The target was a regulatory TetR family protein from Actinokineospora, possibly a single domain of it, with the sequence: MGYRRATVDEVCTIAGVTKGALYGCFASKRDLALAVLDHEERALMTARAALHGRHRAPLQVLVDLVHVHARQQVTAKLLFQMPGYQTRARSQTRRWTRAVHDLLQEAQYRGELRAAVDLNRAAGAIVTALVGVERMGLALTTEDEPAVGVTRALRTWLTALARPEALLRLRWGPPRDIGRT

The starting design was a 73-residue minibinder: MSRRERRRERRERKKRGLRNLIEDADDSIEDWEEELDASDDDDDDDKRAMIEGYIDGFKADKANAKAALASLD

Folding the sequences together gives this model.
């Protein structure tokens, strides 16, 4: 019998509980943060693997992945409080940068990006913006949800990088199988 | 670009992507093995089993990517 790996949001949605109630169920806040970290690392792997045999638009995969990340921002804060925070945080940032770079590279191959996009610089800038919004919160909006700030930052960058026809095809909202929160 | 050149480019992109996935799986396995070794609570068998499950998952992902890469050679 194996453990089912699920996001905090998925568990909350399925069980009908708040994140606060879920935190009370874990043996420690560290255990919860480890489970969320595992899920995020696997989501990055899954998103990149999906590019090899699928017809999904790479920029749509990137938007969907950012929504998954944004729902986990509270638990990402817990990661920053763990022993060894700087080392593990740097590893996670590298994983994000590689994933974004690969998604952008495929987007460029499929004609979704403007010409002359420097993929390394663009991937670094997007990840830096995501981390920055995560740490600073939603200072310029009336909404308190981290997903809004993160999505707005991504939309700003993709508007600069992507061809107009690719932008028109994007669904900016969360993927359908995530549900509410 | 010729049809043959487009096929070769797609194949090389796929190989490159699979090699990158293998590298990321190795990085994750290493990080989780460090977490397992750094555990100060040896009587927490549930936590150890949880982390071992994460490692097994990434090993399976690595094996799948290696098999896919080999099929392209």
């Amino acid at each position: 019998m194996g453990y089912r790996r699920a996001t905090v949001d998925e568990v909350c949605t399925i069980a009908g509980v708040t994140k606060g109630a879920l935190y009370g169920c874990f043996a420690s806040k560290r255990d919860l943060a480890l489970a969320v970290l595992d899920h995020e690392e696997r989501a990055l792997m899954t998103a990149r693997a999906a590019l090899h045999g699928r017809h999904r638009a790479p920029l749509q995969v990137l938007v969907d992945l950012v929504h998954v990340h944004a729902r986990q921002q509270v638990t990402a804060k817990l990661l920053f409080q763990m022993p060894g925070y700087q080392t593990r945080a740097r590893s996670q940032t590298r994983r994000w940068t590689r994933a974004v770079h690969d998604l952008l590279q495929e987007a460029q191959y499929r004609g979704e990006l403007r010409a002359a996009v420097d993929l390394n610089r663009a991937a670094g800038a997007i990840v830096t913006a995501l981390v920055g919004v995560e740490r600073m919160g939603l200072a310029l909006t009336t909404e308190d949800e981290p997903a809004v700030g993160v999505t707005r930052a991504l939309r700003t960058w993709l508007t600069a990088l992507a061809r107009p026809e690719a932008l028109l095809r994007l669904r900016w909202g969360p993927p359908r199988d995530i549900g509410r929160t | 670009m010729s049809r043959r050149e487009r096929r070769r480019e797609r194949r090389e992109r796929k190989k490159r992507g699979l090699r990158n996935l293998i590298e990321d799986a190795d990085d994750s396995i290493e990080d989780w093995e460090e977490e397992l070794d750094a555990s100060d609570d040896d009587d927490d068998d549930d936590k150890r089993a949880m982390i071992e499950g994460y490692i097994d998952g990434f090993k399976a992902d690595k094996a799948n990517a290696k098999a896919a890469l080999a099929s392209l050679d």

The site was mostly helical and rich in charge. On the target, Leu34, Leu37, Met45 and Ala49 offered nonpolar surface among the acids Asp31, Asp38 and Glu41 and a series of arginines, including Arg48, Arg88, Arg95 and Arg98. The binder faced it with two helices. None of these binders was made or assayed, and every structure and outcome described here was computed. Each mutant was compared with the baseline, the best design up to that point.

The first mutant carried Asn20→Tyr in the binder's first helix, where the asparagine only grazed target Arg48 and Asp102. The prediction was that binding would fall sharply if this edit were applied. The mutant could not be placed on the target with confidence, so no contacts were available to explain the loss.

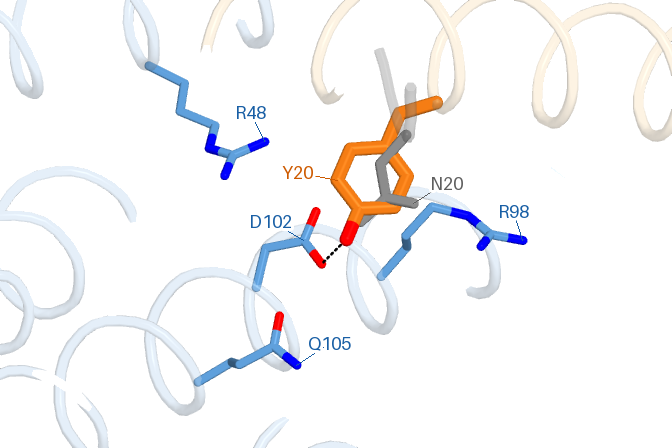
Asn20→Tyr near target Arg48, Arg98, Asp102 and Gln105, with the old side chain in gray, the new one in orange and the target's residues in blue. The close-ups each come from a single predicted structure, whose polar contacts are dashed; a bond that most other predictions lack is treated as absent in the text.

The next mutant combined Leu21→His and Tyr54→Trp. Leu21, in the first helix, lay against target Met45, Arg48 and Ala49, while Tyr54, in the second, rested on target Asp38. With both edits in place, predicted binding was far weaker than for the baseline. No reliable pose emerged. A polar ring may have suited the leucine's largely nonpolar patch poorly, or the tryptophan may have been too large, but the effects could not be separated.

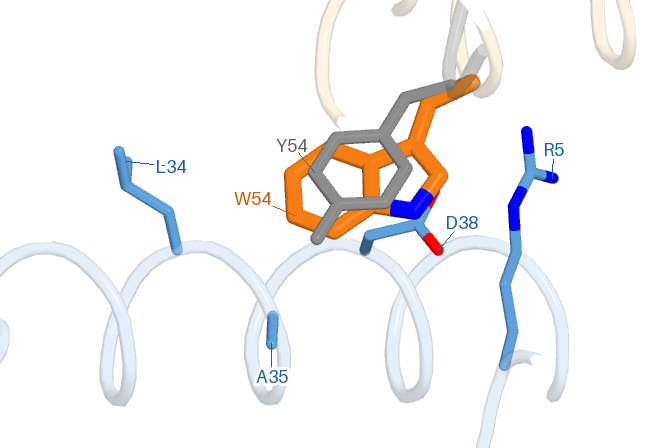
Tyr54→Trp, laid onto the earlier design's pose, with target Arg5, Leu34, Ala35 and Asp38.

Arg16→Lys and Asp27→Glu were then made together in the first helix. Arg16 brushed target Gln105, and Asp27 had a salt bridge to target Arg98 and a backbone hydrogen bond with Arg95. The modeled complex suggested that the pair left binding about unchanged. Both new residues kept those contacts, and binder Asn20 gained a hydrogen bond to target Asp102. Preserving each charge was apparently enough, though neither edit was carried forward.

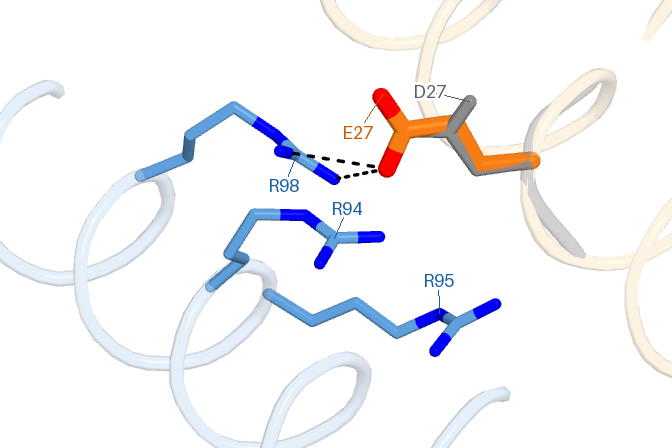
Asp27→Glu with target Arg94, Arg95 and Arg98.

Another mutant paired Ser28→Trp with Gly57→Asp. Binder Ser28, in the first helix, hydrogen-bonded to target Glu41 and Arg95, and the backbone of Gly57, in the second, bonded to target Arg42. Binding was expected to drop steeply if these edits were made. The pose became uncertain. Both edits enlarged very small residues at the interface, so crowding at either position was plausible.

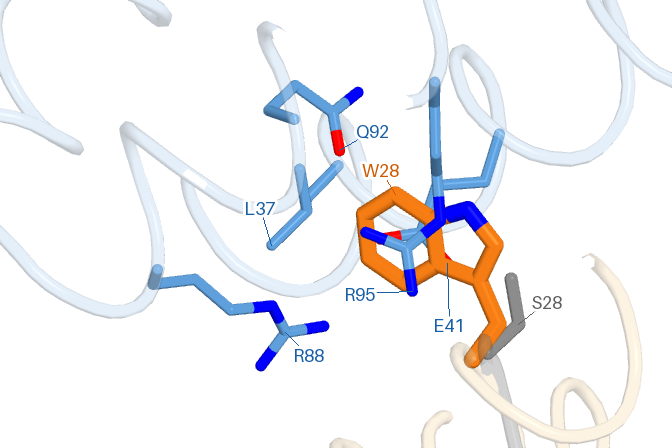
Ser28→Trp, laid onto the earlier design's pose, with target Leu37, Glu41, Arg88, Gln92 and Arg95.

Ser28→Ala removed just the hydroxyl from the serine that linked target Glu41 and Arg95. With alanine in place, computed binding was weaker than for the baseline. The alanine made only glancing contact with those residues, and binder Asp27 lost its backbone bond with Arg95. New contacts, from binder Asn20 to target Asp102 and binder Glu23 to target Arg98, did not compensate. The hydroxyl, able both to donate and to accept hydrogen bonds, probably suited its place between an acid and a base.

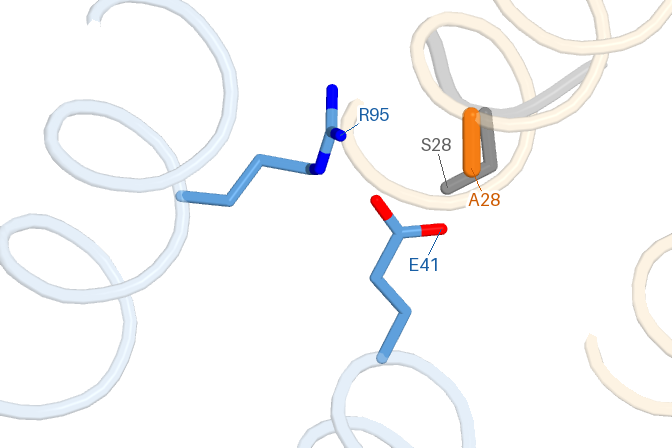
Ser28→Ala with target Glu41 and Arg95.

Ser28→Glu altered the same serine, this time alongside Phe58→Ser in the second helix, where the phenyl ring lay against target Glu41 and Arg42. The model suggested that these edits greatly loosened binding. It gave no dependable placement. Repulsion between the new glutamate and target Glu41, loss of the ring's packing, or both could have been responsible.

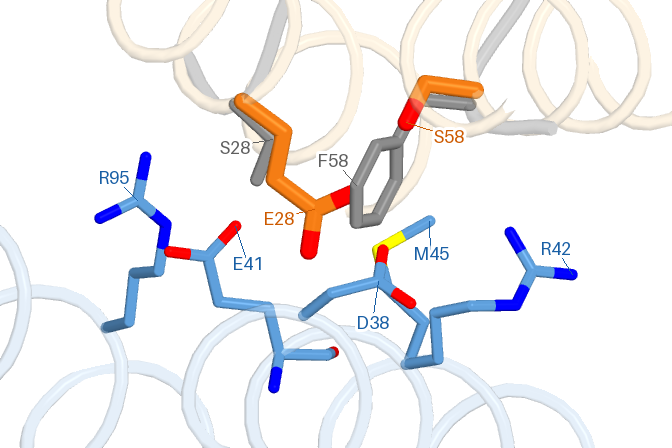
Ser28→Glu and Phe58→Ser, laid onto the earlier design's pose, with target Asp38, Glu41, Arg42, Met45 and Arg95.

Lys14→Tyr replaced a first-helix lysine that leaned on target His52. If this edit were applied, binding was predicted to go down substantially. The tyrosine still lay against His52, so the contacts did not account for the result.

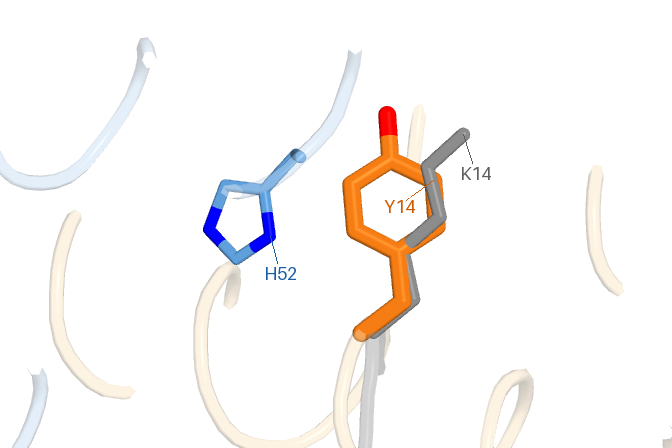
Lys14→Tyr with target His52.

Leu21→Tyr put an aromatic ring where the leucine met target Met45, Arg48 and Ala49. With tyrosine there, modeled binding was much weaker than for the baseline. The binder had no well-defined position on the target. A long, rigid side chain with a polar tip probably could not fit the space that leucine filled.

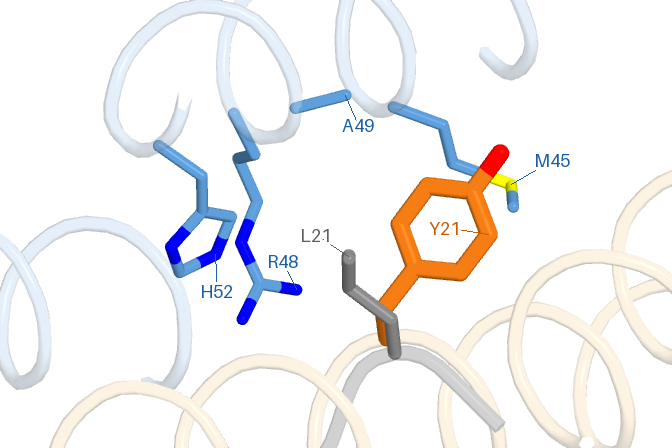
Leu21→Tyr with target Met45, Arg48, Ala49 and His52.

Leu21→Ala shortened the same side chain and was accompanied by Asp46→Asn, at a second-helix position with no steady target contact. The modeled complex pointed to a large loss of binding. Ala21 only just reached target Met45 and Arg48 and no longer met Ala49, while Asn46 stayed clear of the target. Lost nonpolar packing was the likelier cause, although the edits were not tested apart. Together with the histidine and tyrosine mutants, this suggested a preference for a medium-sized aliphatic residue.

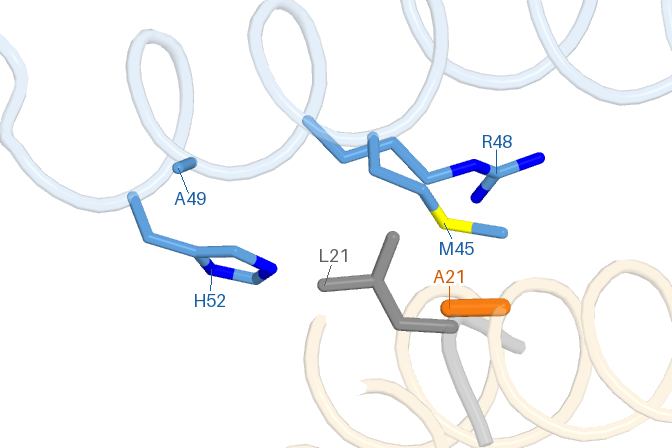
Leu21→Ala with target Met45, Arg48, Ala49 and His52.

Asp24→Val changed a first-helix aspartate that formed salt bridges with target Arg48 and Arg98. Binding was predicted to decline severely if valine were substituted. No trustworthy pose was found. Valine could not pair with either arginine, and its branched side chain is also unfavorable in helices, so both effects may have contributed.

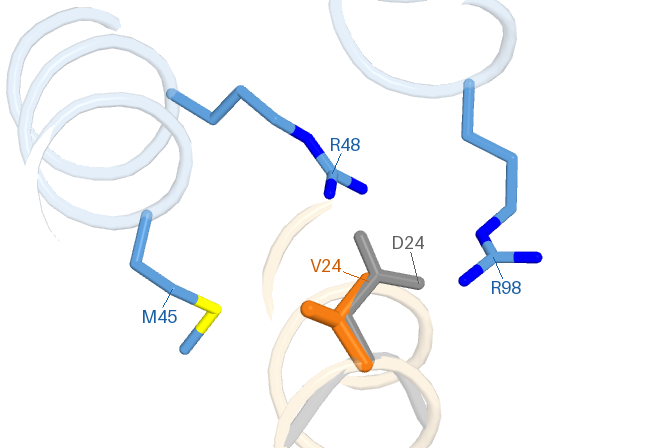
Asp24→Val, laid onto the earlier design's pose, with target Met45, Arg48 and Arg98.

Trp32→Tyr and Glu35→Gln came next, both in the first helix. Trp32 lay against target Leu34, Leu37, Asp38 and Arg88 and hydrogen-bonded to Glu41, while Glu35 paired with target Arg30 and touched Leu34. With the two edits in place, expected binding was far below that of the baseline. The pose was unresolved. Tyrosine may have failed to reproduce the indole's broad surface and hydrogen bond, but glutamine also gave up a salt bridge.

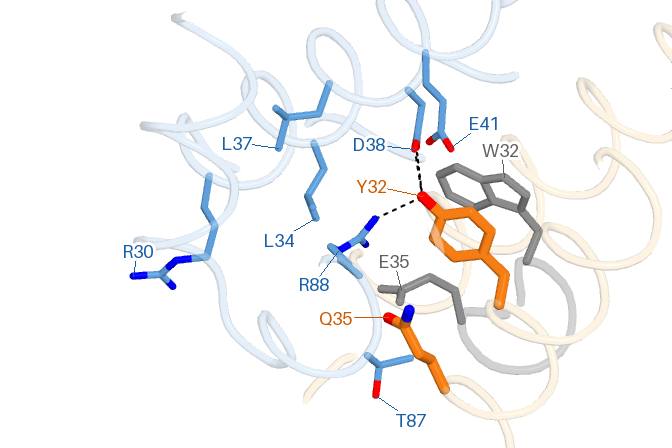
Trp32→Tyr and Glu35→Gln with target Arg30, Leu34, Leu37, Asp38, Glu41, Thr87 and Arg88.

Lys47→Arg altered a second-helix lysine that formed a salt bridge with target Asp31 and sat near the like charge of target Arg30. The modeled complex suggested that this edit tightened binding greatly. The arginine kept the salt bridge and now also lay against Arg30. Flat guanidinium groups can stack despite their shared charge, especially beside an acid, which may explain the advantage over lysine. This mutant became the baseline, and Arg47 was carried forward.

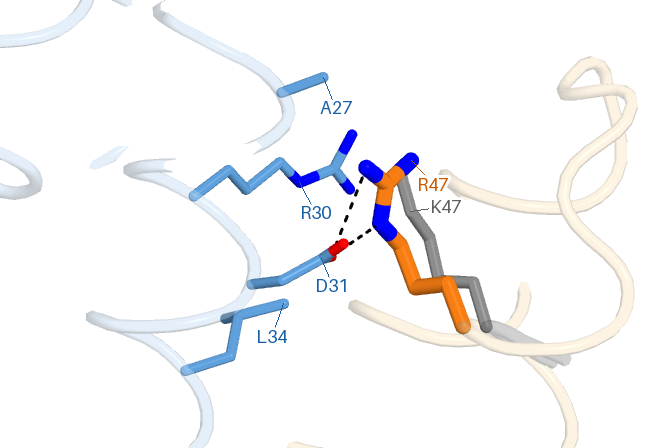
Lys47→Arg with target Ala27, Arg30, Asp31 and Leu34.

Tyr54→Asp was made on this baseline, in which the tyrosine covered target Ala35 and Asp38. If aspartate were introduced, the prediction was that binding would fall a long way. The mutant could not be positioned reliably. The edit removed the ring's packing and probably brought a negative charge close to Asp38.

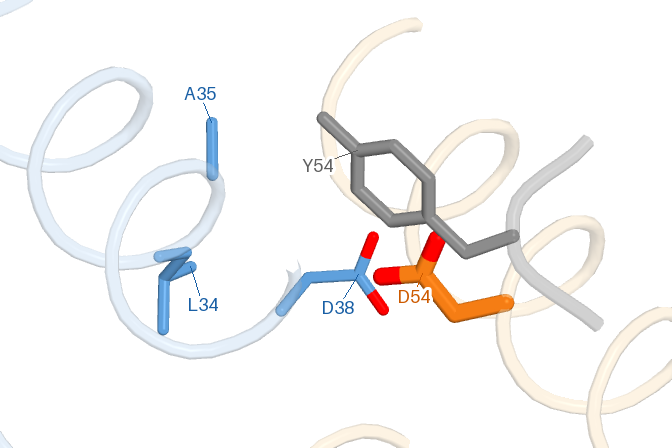
Tyr54→Asp with target Leu34, Ala35 and Asp38.

Arg16→Lys was then tried alone, at a position that had no persistent target contact in the current baseline. With lysine in place, predicted binding was about the same as before. Lys16 formed a hydrogen bond to target Gln105, but a polar contact at the rim, competing with water, was probably worth little. The edit was not retained.

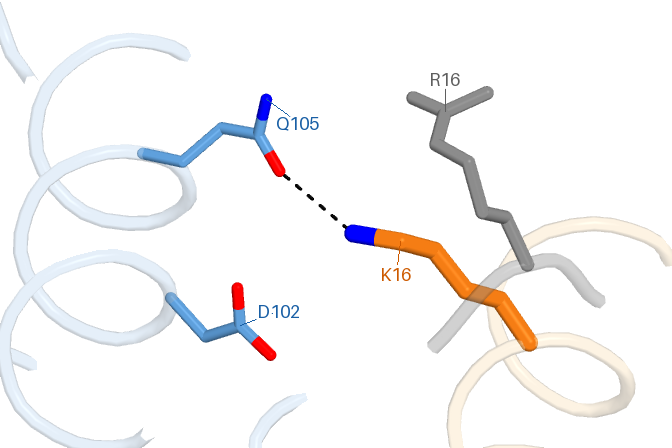
Arg16→Lys with target Asp102 and Gln105.

Asp31→Tyr and Trp32→Asp changed neighboring residues of the first helix. Binder Asp31 lay against target Arg88 and formed salt bridges with it and Arg95, while Trp32 occupied the patch around target Leu34, Leu37 and Glu41. The model indicated that the pair loosened binding drastically. No credible pose remained. The edits took an acid away from the arginines and put one near target Asp38 and Glu41, and either change could have been costly.

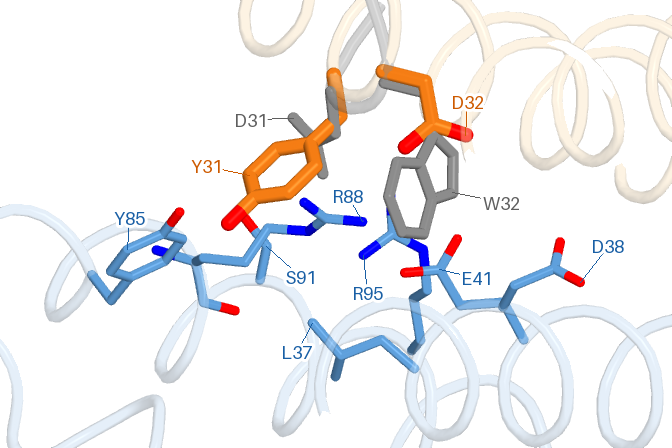
Asp31→Tyr and Trp32→Asp, laid onto the earlier design's pose, with target Leu37, Asp38, Glu41, Tyr85, Arg88, Ser91 and Arg95.

Asp31→Met and Trp32→Ile replaced the same arginine-paired acid and the same indole with nonpolar side chains. Binding was expected to go down sharply if both were applied. The placement was again uncertain. Hydrophobicity alone seemed insufficient, since methionine could not form the salt bridges and isoleucine lacked the indole's reach and hydrogen-bond donor.

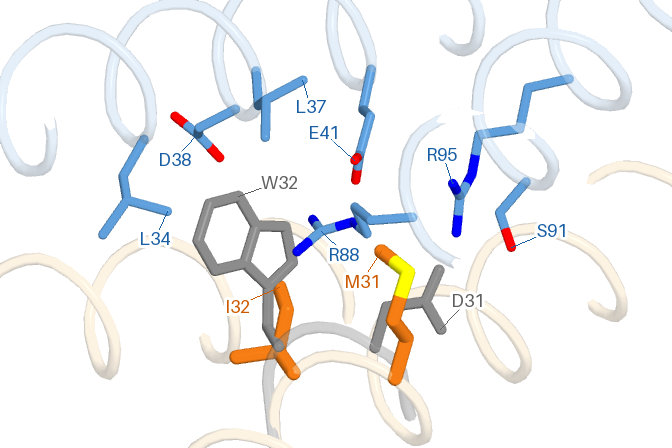
Asp31→Met and Trp32→Ile, laid onto the earlier design's pose, with target Leu34, Leu37, Asp38, Glu41, Arg88, Ser91 and Arg95.

Asp31→Trp changed only the binder aspartate held by target Arg88 and Arg95, leaving Trp32 intact. With this edit in place, computed binding was far weaker than for the baseline. The model settled on no clear pose. Replacing the aspartate was thus damaging by itself, and all the mutants at this position were consistent with a need for a compact acid beside the arginines.

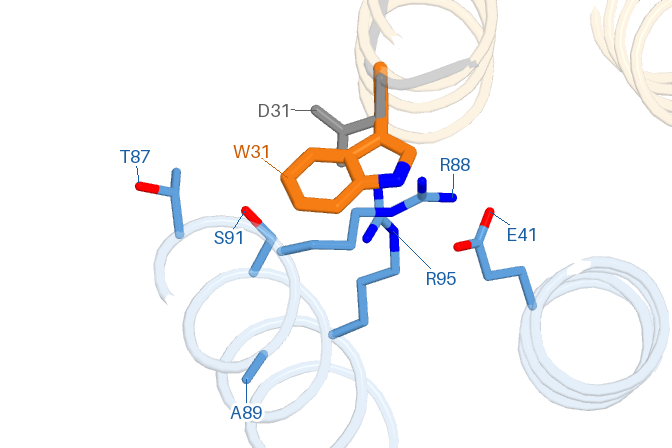
Asp31→Trp with target Glu41, Thr87, Arg88, Ala89, Ser91 and Arg95.

Glu9→Asp was combined with Asn20→Tyr, both in the first helix. Glu9 had no steady target contact, and Asn20 skimmed target Arg48 and Asp102. The modeled complex suggested that the pair tightened binding. Asp9 formed salt bridges with target Arg56 and Arg110, while Tyr20 lay against target Arg48, His52 and Asp102 and hydrogen-bonded to Glu106. Binder Arg13 shifted from target Glu106 and Tyr109 toward Gly53, His55 and Arg56, and binder Lys14 left target His52. Since Asn20→Tyr alone had fared badly in the starting design, its fit probably depended on Asp9, Arg47 or both. Neither new edit could be credited separately, and both were kept.

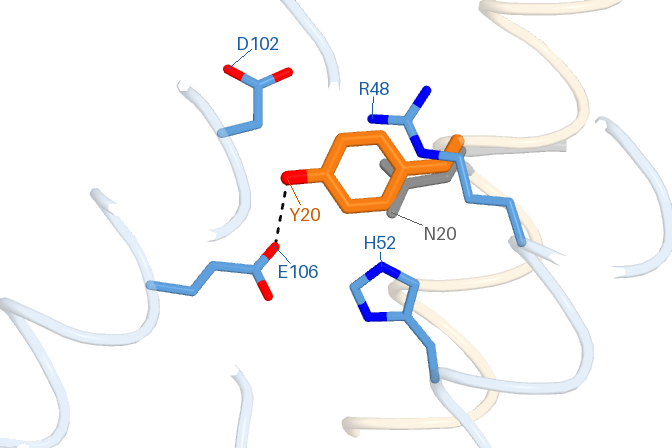
Asn20→Tyr, with the old binder laid onto the new pose, beside target Arg48, His52, Asp102 and Glu106.

This mutant was the best design overall. It carried Glu9→Asp, Asn20→Tyr and Lys47→Arg, had a confidently modeled interface, and was predicted to bind far better than the starting design. Its sequence was: MSRRERRRDRRERKKRGLRYLIEDADDSIEDWEEELDASDDDDDDDRRAMIEGYIDGFKADKANAKAALASLD

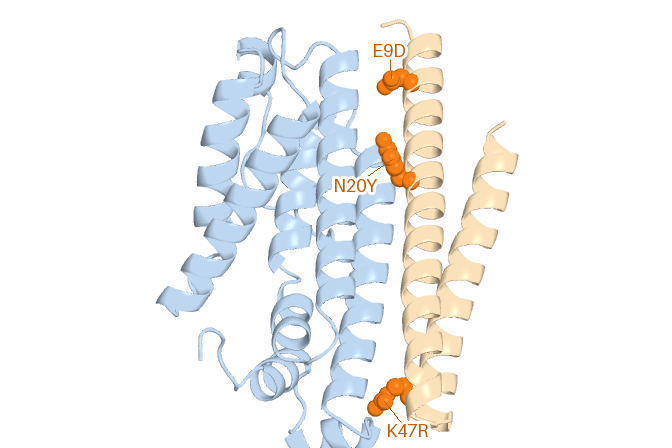
The whole final complex, with the target in pale blue, the binder in pale orange and the side chains that differ from the start as orange spheres.

Taken together, the predictions favored a first helix that offered acids to the target's arginines: binder Asp24 to Arg48, Asp31 to Arg88 and Arg95, and either aspartate or glutamate at position 27 to Arg98. Among these, they favored a small hydroxyl at binder position 28 between target Glu41 and Arg95, and leucine at 21 against target Met45 and Ala49. Trp32 and Phe58 supplied broad packing, although neither was changed alone. In the second helix, the predictions favored an uncharged ring at 54 over target Asp38 and, most clearly, arginine at 47 beside target Arg30 and Asp31. Asp9 and Tyr20 were favored as a pair in a binder that already had Arg47, while position 16 accepted either lysine or arginine. The changes to avoid, by these predictions, were nonpolar or aromatic replacements for the acids at 24 and 31, loss of the hydroxyl at 28, a ring or a much smaller residue at 21, tyrosine at 14, and new negative charge facing target Asp38 or Glu41.